# Tuning an antibody against a bacterial DUF4160 protein

The target is a bacterial DUF4160 domain-containing protein, whose residues carry no prefix: MPTVLRVGRFRFYFFSNERQEPPHIHVKAAEDQAKFWLDPLVLAANYGFAARELNEIEQIIVEHQTELLEAWHDYFSQT

The starting antibody Fv has heavy (H:) and light (L:) chains, each numbered sequentially: VH: QVQLVQSGAEVKKPGSSVKVSCKASGYTFTSAYISWVRQAPGQGLEYLGYINPGEGGTNYNEKFKGRVTITADKSTSTAYMELSSLRSEDTAVYYCARGPFDIYYPNFEYVWGQGTMVTVSS VL: DVVMTQSPLSLPVTLGQPASISCRSSQSLLYLGNNNALNWFQQRPGQSPRRLIYKASNRDSGVPDRFSGSGSGTDFTLKISRVEAEDVGVYYCMQDYNRPLTFGQGTKLEIK

This is the structural model for those sequences.
Amino acid sequence: MPTVLRVGRFRFYFFSNERQEPPHIHVKAAEDQAKFWLDPLVLAANYGFAARELNEIEQIIVEHQTELLEAWHDYFSQT
Amino acid sequence: QVQLVQSGAEVKKPGSSVKVSCKASGYTFTSAYISWVRQAPGQGLEYLGYINPGEGGTNYNEKFKGRVTITADKSTSTAYMELSSLRSEDTAVYYCARGPFDIYYPNFEYVWGQGTMVTVSS
Amino acid sequence: DVVMTQSPLSLPVTLGQPASISCRSSQSLLYLGNNNALNWFQQRPGQSPRRLIYKASNRDSGVPDRFSGSGSGTDFTLKISRVEAEDVGVYYCMQDYNRPLTFGQGTKLEIK
Repeated sequence: MPTVLRVGRFRFYFFSNERQEPPHIHVKAAEDQAKFWLDPLVLAANYGFAARELNEIEQIIVEHQTELLEAWHDYFSQT
Repeated sequence: QVQLVQSGAEVKKPGSSVKVSCKASGYTFTSAYISWVRQAPGQGLEYLGYINPGEGGTNYNEKFKGRVTITADKSTSTAYMELSSLRSEDTAVYYCARGPFDIYYPNFEYVWGQGTMVTVSS
Repeated sequence: DVVMTQSPLSLPVTLGQPASISCRSSQSLLYLGNNNALNWFQQRPGQSPRRLIYKASNRDSGVPDRFSGSGSGTDFTLKISRVEAEDVGVYYCMQDYNRPLTFGQGTKLEIK
């Protein structure tokens, strides 16, 4: 699980075995986890984050969306 | 079918503790949080806290000032809620529920336990 | 804490007629664009609560289509288009916008 981005308490990462899925990003903070599709940006799953925290996470993803999409395509194009 | 089955009713004296169990079946126990909510007779619902059974992380309603402890046993697929220093106002039905209450996972079914009556009297 | 306020607290309804329950939050429940962190629960006499509505307007699995939710931000409504005998019970709104999760006081629906 390579970490792609870290902003404050939030860690953003890919699972290496999700190549066949649409571009997405996982986020973790302590025991809480979520998954967002990147194109278009849509929450895919939430496991413990409050809605206020999801707003915060979304803002971070919006600010880095191009970077995250490029990282996804770069990572999975090598295999 | 997803089920949460709670332990039986308890009668307790003020100052004692109670530990309520919540046995889960019909799904992967570590895939969902378990929340605890109570309801005093004739009153509304009050949130106590939750546990992530996979990682053991907990979150508590601050109102209970460290009187509540929520735990989980992965080997038996059972969550527990312990409330200490009991008072008469802690008399309530205690529920476990699978959640957080806003579930985005496909196939995730929202389920409550049957409730456990805890009576605190002198 | 987010305060949830329901009205009415008691709702007598004639069988077959519509019913409407209001819920107001002390702060906006809006998140991720147009979603609202607002849920509706039903508690029939002697039973555990059951979720009816999530994200203000989405019916949970197995919930009859006579139940509908609406509203955004701070003002929300649960409607029952035609009340049936089985709808007797207490209805709660609940916010999961911020911790701790909080419920409204409940609305007791009765057949008059």

All structures and binding changes here are computed predictions, unconfirmed by measurement.

## Round 1

In CDR-L1, L:L32 rests against target L43, L54 and E58, while H:Y105 in CDR-H3 has no stable contact. What do L:L32H and H:Y105L do to the starting design, our first reference?

The variant is predicted to bind worse and is dropped. L:H32 reaches V42 and hydrogen-bonds to E58 and the L43 backbone, but leaves L54. This largely nonpolar patch may prefer leucine, although H:Y105L could contribute.

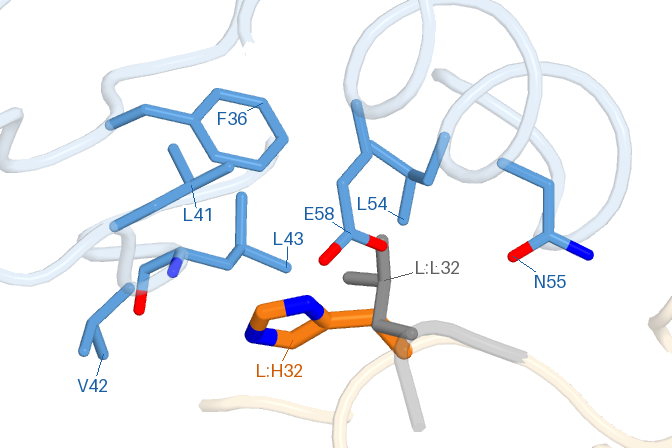
L:L32H near L43, L54 and E58, with the old side chain gray, the new one orange and target residues blue. In every panel, a dashed line is a polar contact in that particular model; the discussion ignores those that don't recur across predictions.

## Round 2

H:T58 in CDR-H2 only grazes E31. What happens when H:T58N accompanies L:L32H, which again replaces the leucine against L43, L54 and E58?

This pair is predicted to bind far worse, so the reference stands. The complex cannot be modelled reliably, leaving no contacts to explain the loss. The recurring histidine is a suspect, but is never tested alone.

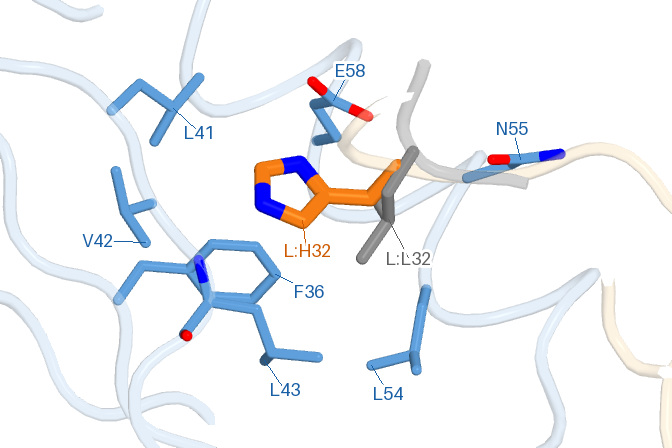
L:L32H with target F36, L43, L54 and E58.

## Round 3

H:Y33 in CDR-H1 lies against Y47 and G48, and hydrogen-bonds to D32 and the E31 and Y47 backbones. H:G57 in CDR-H2 brushes E31. How do H:Y33L and H:G57A fare?

Predicted binding is about the same, and neither is kept. H:L33 retains packing and a backbone hydrogen bond with Y47, and H:A57 meets E31. New hydrogen bonds from H:Y50 to D32 and between the L:D96 and A51 backbones may offset the tyrosine's lost bonds.

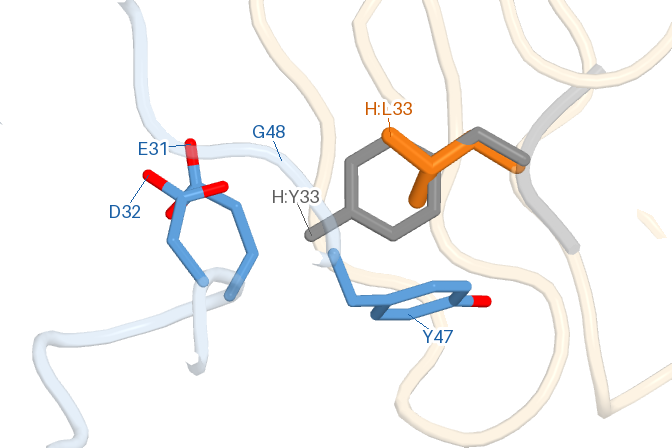
H:Y33L with target E31, D32, Y47 and G48.

## Round 4

Neither H:F101 nor H:Y105 in CDR-H3 touches the target consistently. What follows from H:F101Y and H:Y105P?

The design is predicted to bind better and becomes the reference. H:Y101 settles against A50, and H:Y104 gains contact with A44. H:P105 makes no lasting contact, but proline restricts the backbone and may steady the loop. Either mutation could be responsible.

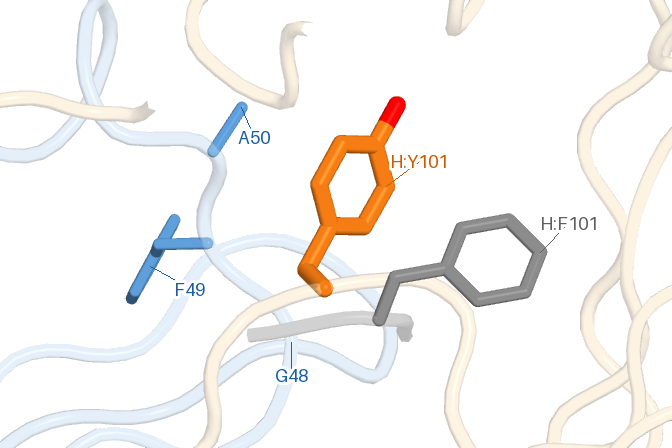
H:F101Y near target G48, F49 and A50, with the old binder overlaid on the new pose.

## Round 5

H:G57 skims E31, and H:I103 in CDR-H3 leans on N46. What is the effect of H:G57N with H:I103D?

The result is predicted to bind worse and is set aside. H:N57 contacts E31, but H:N52 loses that contact, and H:E55 gives up its K28 salt bridge and sits near the like-charged E31. H:D103 scarcely reaches N46. Both a disturbed CDR-H2 and lost CDR-H3 packing are plausible causes.

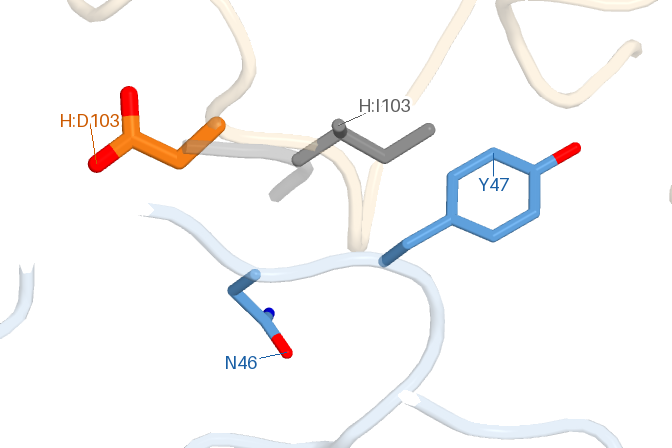
H:I103D beside target N46 and Y47.

## Round 6

H:Y101 sits against A50, while L:N98 in CDR-L3 touches and hydrogen-bonds to R52. What do H:Y101L and L:N98D change?

They leave predicted binding essentially level, and the reference stays. L:D98 forms a salt bridge with R52, whereas H:L101 leaves A50 and only brushes G48. A gain in charge pairing may cancel a loss of packing, or both may matter little.

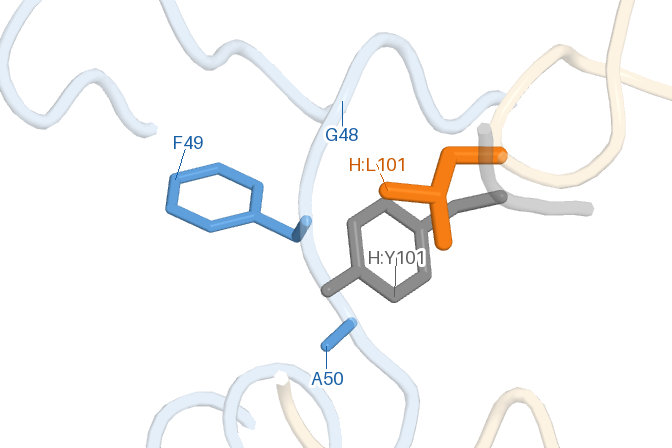
H:Y101L with target G48, F49 and A50.

## Round 7

H:E55 in CDR-H2 forms a salt bridge with K28 and touches E31. L:L30 in CDR-L1 hydrogen-bonds to N55 through its backbone. How does a design with H:E55L and L:L30V compare?

It is predicted to bind worse and is discarded. L:V30 preserves the backbone bond and H:L55 still touches E31, but leucine cannot pair with the charge of K28. The missing salt bridge is the likeliest cost.

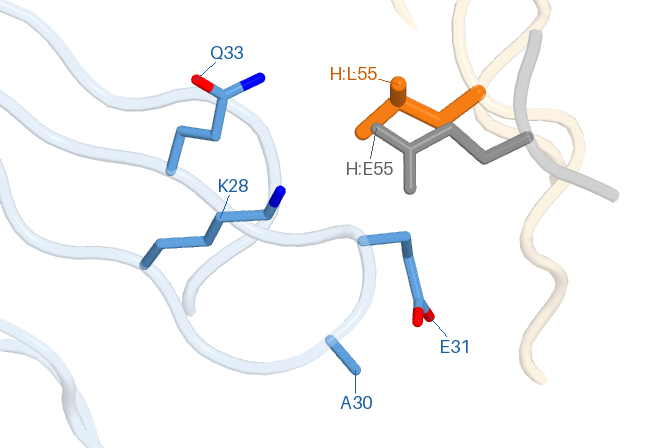
H:E55L near target K28, E31 and Q33.

## Round 8

H:Y104 in CDR-H3 covers L43, A44 and A45. L:R99 in CDR-L3 forms salt bridges with D32 and E53 and hydrogen-bonds to the G48 backbone. Where do H:Y104N and L:R99H lead?

They give a variant predicted to bind far worse, and the reference holds. H:N104 merely grazes A44, as L:H99 does A50. H:N52 and H:E55 also lose E31, though H:E55 gains a hydrogen bond to Q33. Histidine is probably too short and too weakly charged to span the acids, while asparagine lacks tyrosine's broad ring.

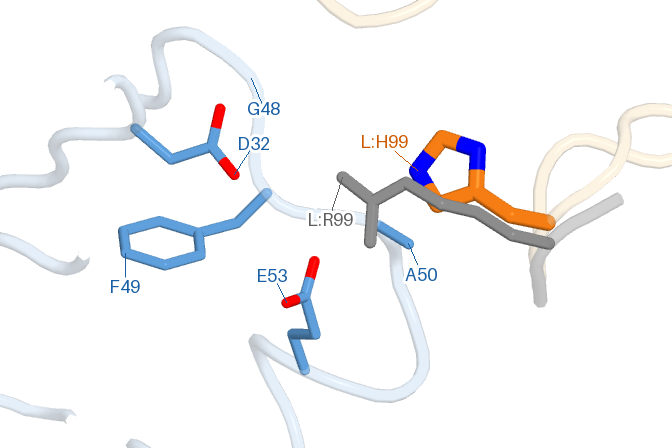
L:R99H with target D32, G48, A50 and E53.

## Round 9

L:Y97 in CDR-L3 lies along A51 and R52, bonding backbone to backbone with both, and hydrogen-bonds to N55. H:E55 pairs with K28. What comes of H:E55K and L:Y97V?

The combination is predicted to bind far worse and is rejected. H:K55 puts a positive charge beside K28. L:V97 keeps only A51 packing and the R52 backbone bond, while L:L30 loses N55 and H:Y104 loses A44. Repulsion and reduced contact with the target helix probably outweigh a new hydrogen bond from L:Q27 to R52.

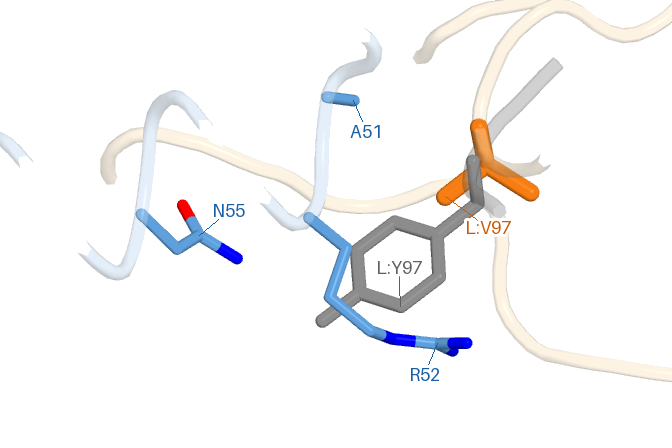
L:Y97V beside target A51, R52 and N55.

## Round 10

H:A32 in CDR-H1 just reaches Y47, and H:I103 rests on N46. How does the design respond to H:A32S and H:I103H?

It is predicted to bind about as well, and the reference is unchanged. H:S32 remains marginal, while H:H103 trades packing for a bond between its backbone and that of N46. H:N52 and H:E55 lose contact with E31. These positions appear to tolerate some polar replacements.

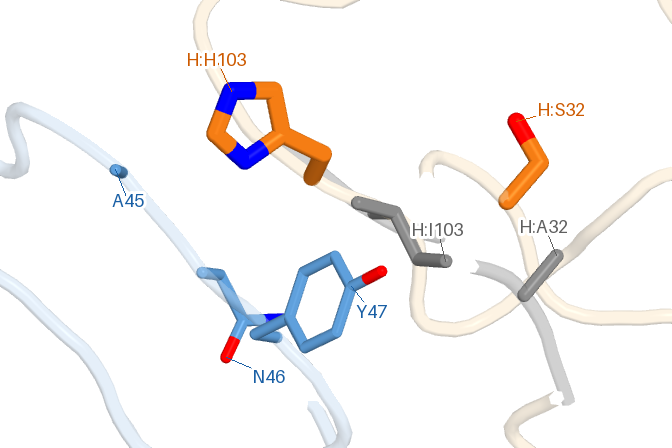
H:I103H and H:A32S with target A45, N46 and Y47.

## Round 11

H:D102 in CDR-H3 makes only glancing contact with N46, and L:N98 hydrogen-bonds to R52. What results from H:D102Y plus L:N98D?

This variant is predicted to bind better and takes over as the reference. H:Y102 spreads across G48, F49 and A50, its backbone bonding to N46, and L:D98 again forms a salt bridge with R52. That bridge brings no net gain in round 6, which suggests that covering the loop with a ring matters, although neither mutation is isolated.

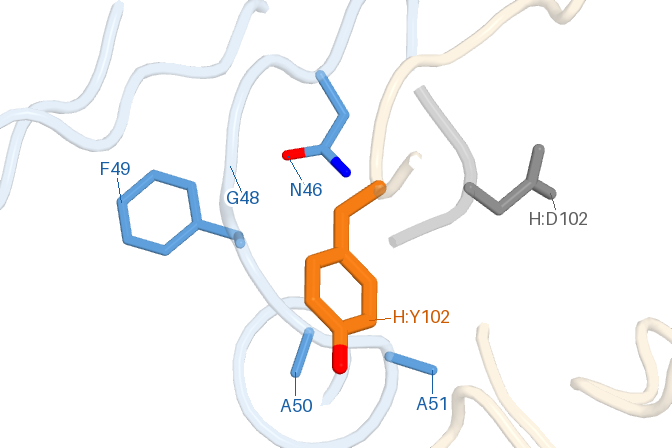
H:D102Y near target N46, G48, F49 and A50.

## Round 12

H:Y104 now contacts L43 and N46 and bonds to the N46 backbone, while L:R99 still holds D32, E53 and G48. What do H:Y104T and L:R99H do here?

With them the design is predicted to bind worse, so neither stays. H:T104 has no persistent contact, L:H99 only skims A50 and E53, and H:E55 leaves E31. As in round 8, ring packing and salt bridges vanish together, so their likely costs cannot be separated.

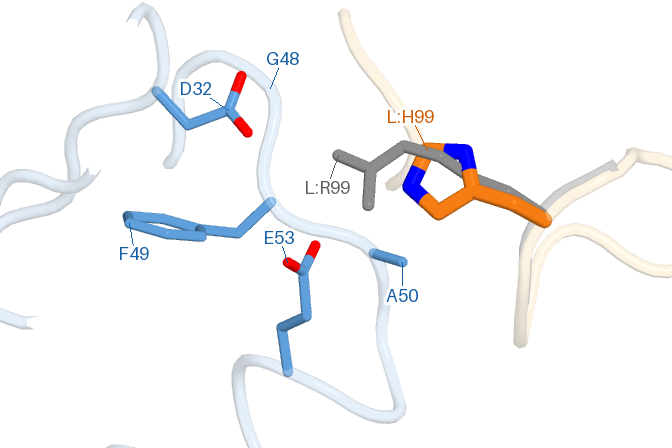
L:R99H among target D32, G48, A50 and E53.

## Round 13

L:Y97 lies on A51 and R52, and L:R99 links D32 and E53. What if CDR-L3 carries L:Y97N and L:R99N?

The antibody is predicted to bind far worse, and the reference remains. No trustworthy binding geometry emerges, so the new contacts are unknown. Small, neutral asparagines presumably replace neither the aromatic surface nor the positive charge.

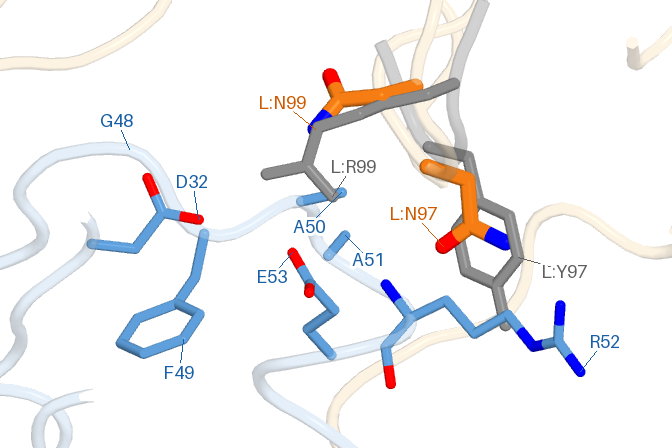
L:Y97N and L:R99N with target D32, A51, R52 and E53.

## Round 14

H:G57 lightly touches E31, and H:P105 has no regular target partner. How do H:G57M and H:P105R perform?

The mutant is predicted to bind worse and is not retained. H:M57 contacts E31, H:R105 finds no steady partner, and the salt bridge from H:E55 to K28 breaks. Asparagine at H:57 accompanies the same break and alanine does not, so larger residues may crowd CDR-H2. Removing proline could also loosen CDR-H3.

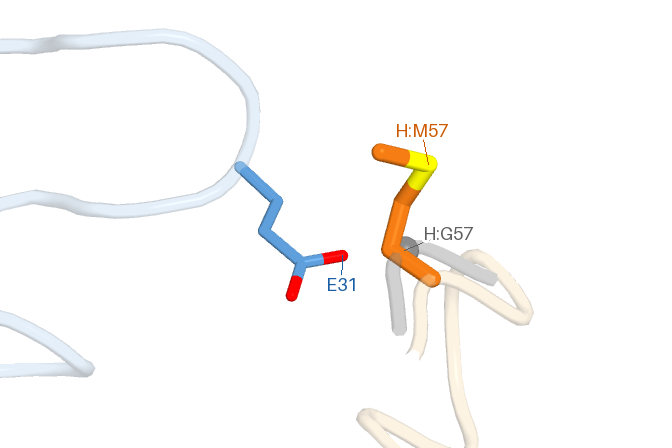
H:G57M beside target E31.

## Round 15

In this reference H:Y101 no longer has a stable contact, while L:Y31 in CDR-L1 presses on A51 and L54. What happens with H:Y101V and L:Y31F?

Predicted binding hardly moves, and the reference is kept. H:V101 likewise lacks a steady contact, and L:F31 keeps A51 but loses L54. Elsewhere, H:Y33 and H:Y50 gain contacts around E31 and Y47 as H:T30 and H:E55 lose theirs. The L:Y31 hydroxyl and the H:Y101 ring seem dispensable here.

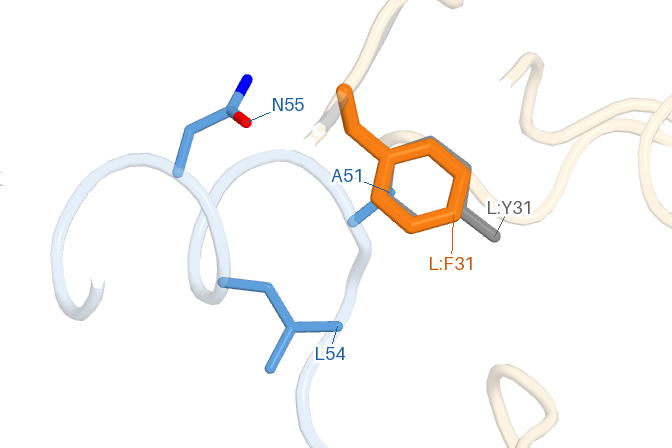
L:Y31F near target A51, L54 and N55.

## What this target wants

The best design comes from round 11 and carries H:F101Y, H:D102Y, H:Y105P and L:N98D: VH: QVQLVQSGAEVKKPGSSVKVSCKASGYTFTSAYISWVRQAPGQGLEYLGYINPGEGGTNYNEKFKGRVTITADKSTSTAYMELSSLRSEDTAVYYCARGPYYIYPPNFEYVWGQGTMVTVSS VL: DVVMTQSPLSLPVTLGQPASISCRSSQSLLYLGNNNALNWFQQRPGQSPRRLIYKASNRDSGVPDRFSGSGSGTDFTLKISRVEAEDVGVYYCMQDYDRPLTFGQGTKLEIK

It is predicted to bind far better than the starting design, with moderate confidence in the modelled interface.

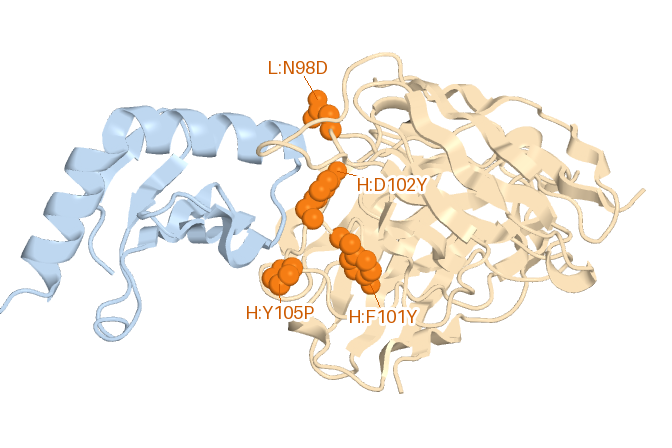
The final complex, with the target pale blue, the binder pale orange and side chains that differ from the start as orange spheres.

The predictions favor complementary charges: arginine at L:99 between D32 and E53, and glutamate at H:55 facing K28. Aspartate at L:98 suits R52, though its own benefit is unresolved.

They also favor broad packing surfaces: tyrosine at H:102 over the G48–A50 loop, at H:104 against L43 and N46, and at L:97 on A51 and R52, with leucine at L:32 beside F36, L43 and L54. Proline at H:105 may support CDR-H3 indirectly.

The modelled results argue against histidine at L:32 or L:99, removing or reversing the H:55 charge, shrinking H:104 or L:97, and residues larger than alanine at H:57. Because every round pairs mutations, each single-position preference remains an inference.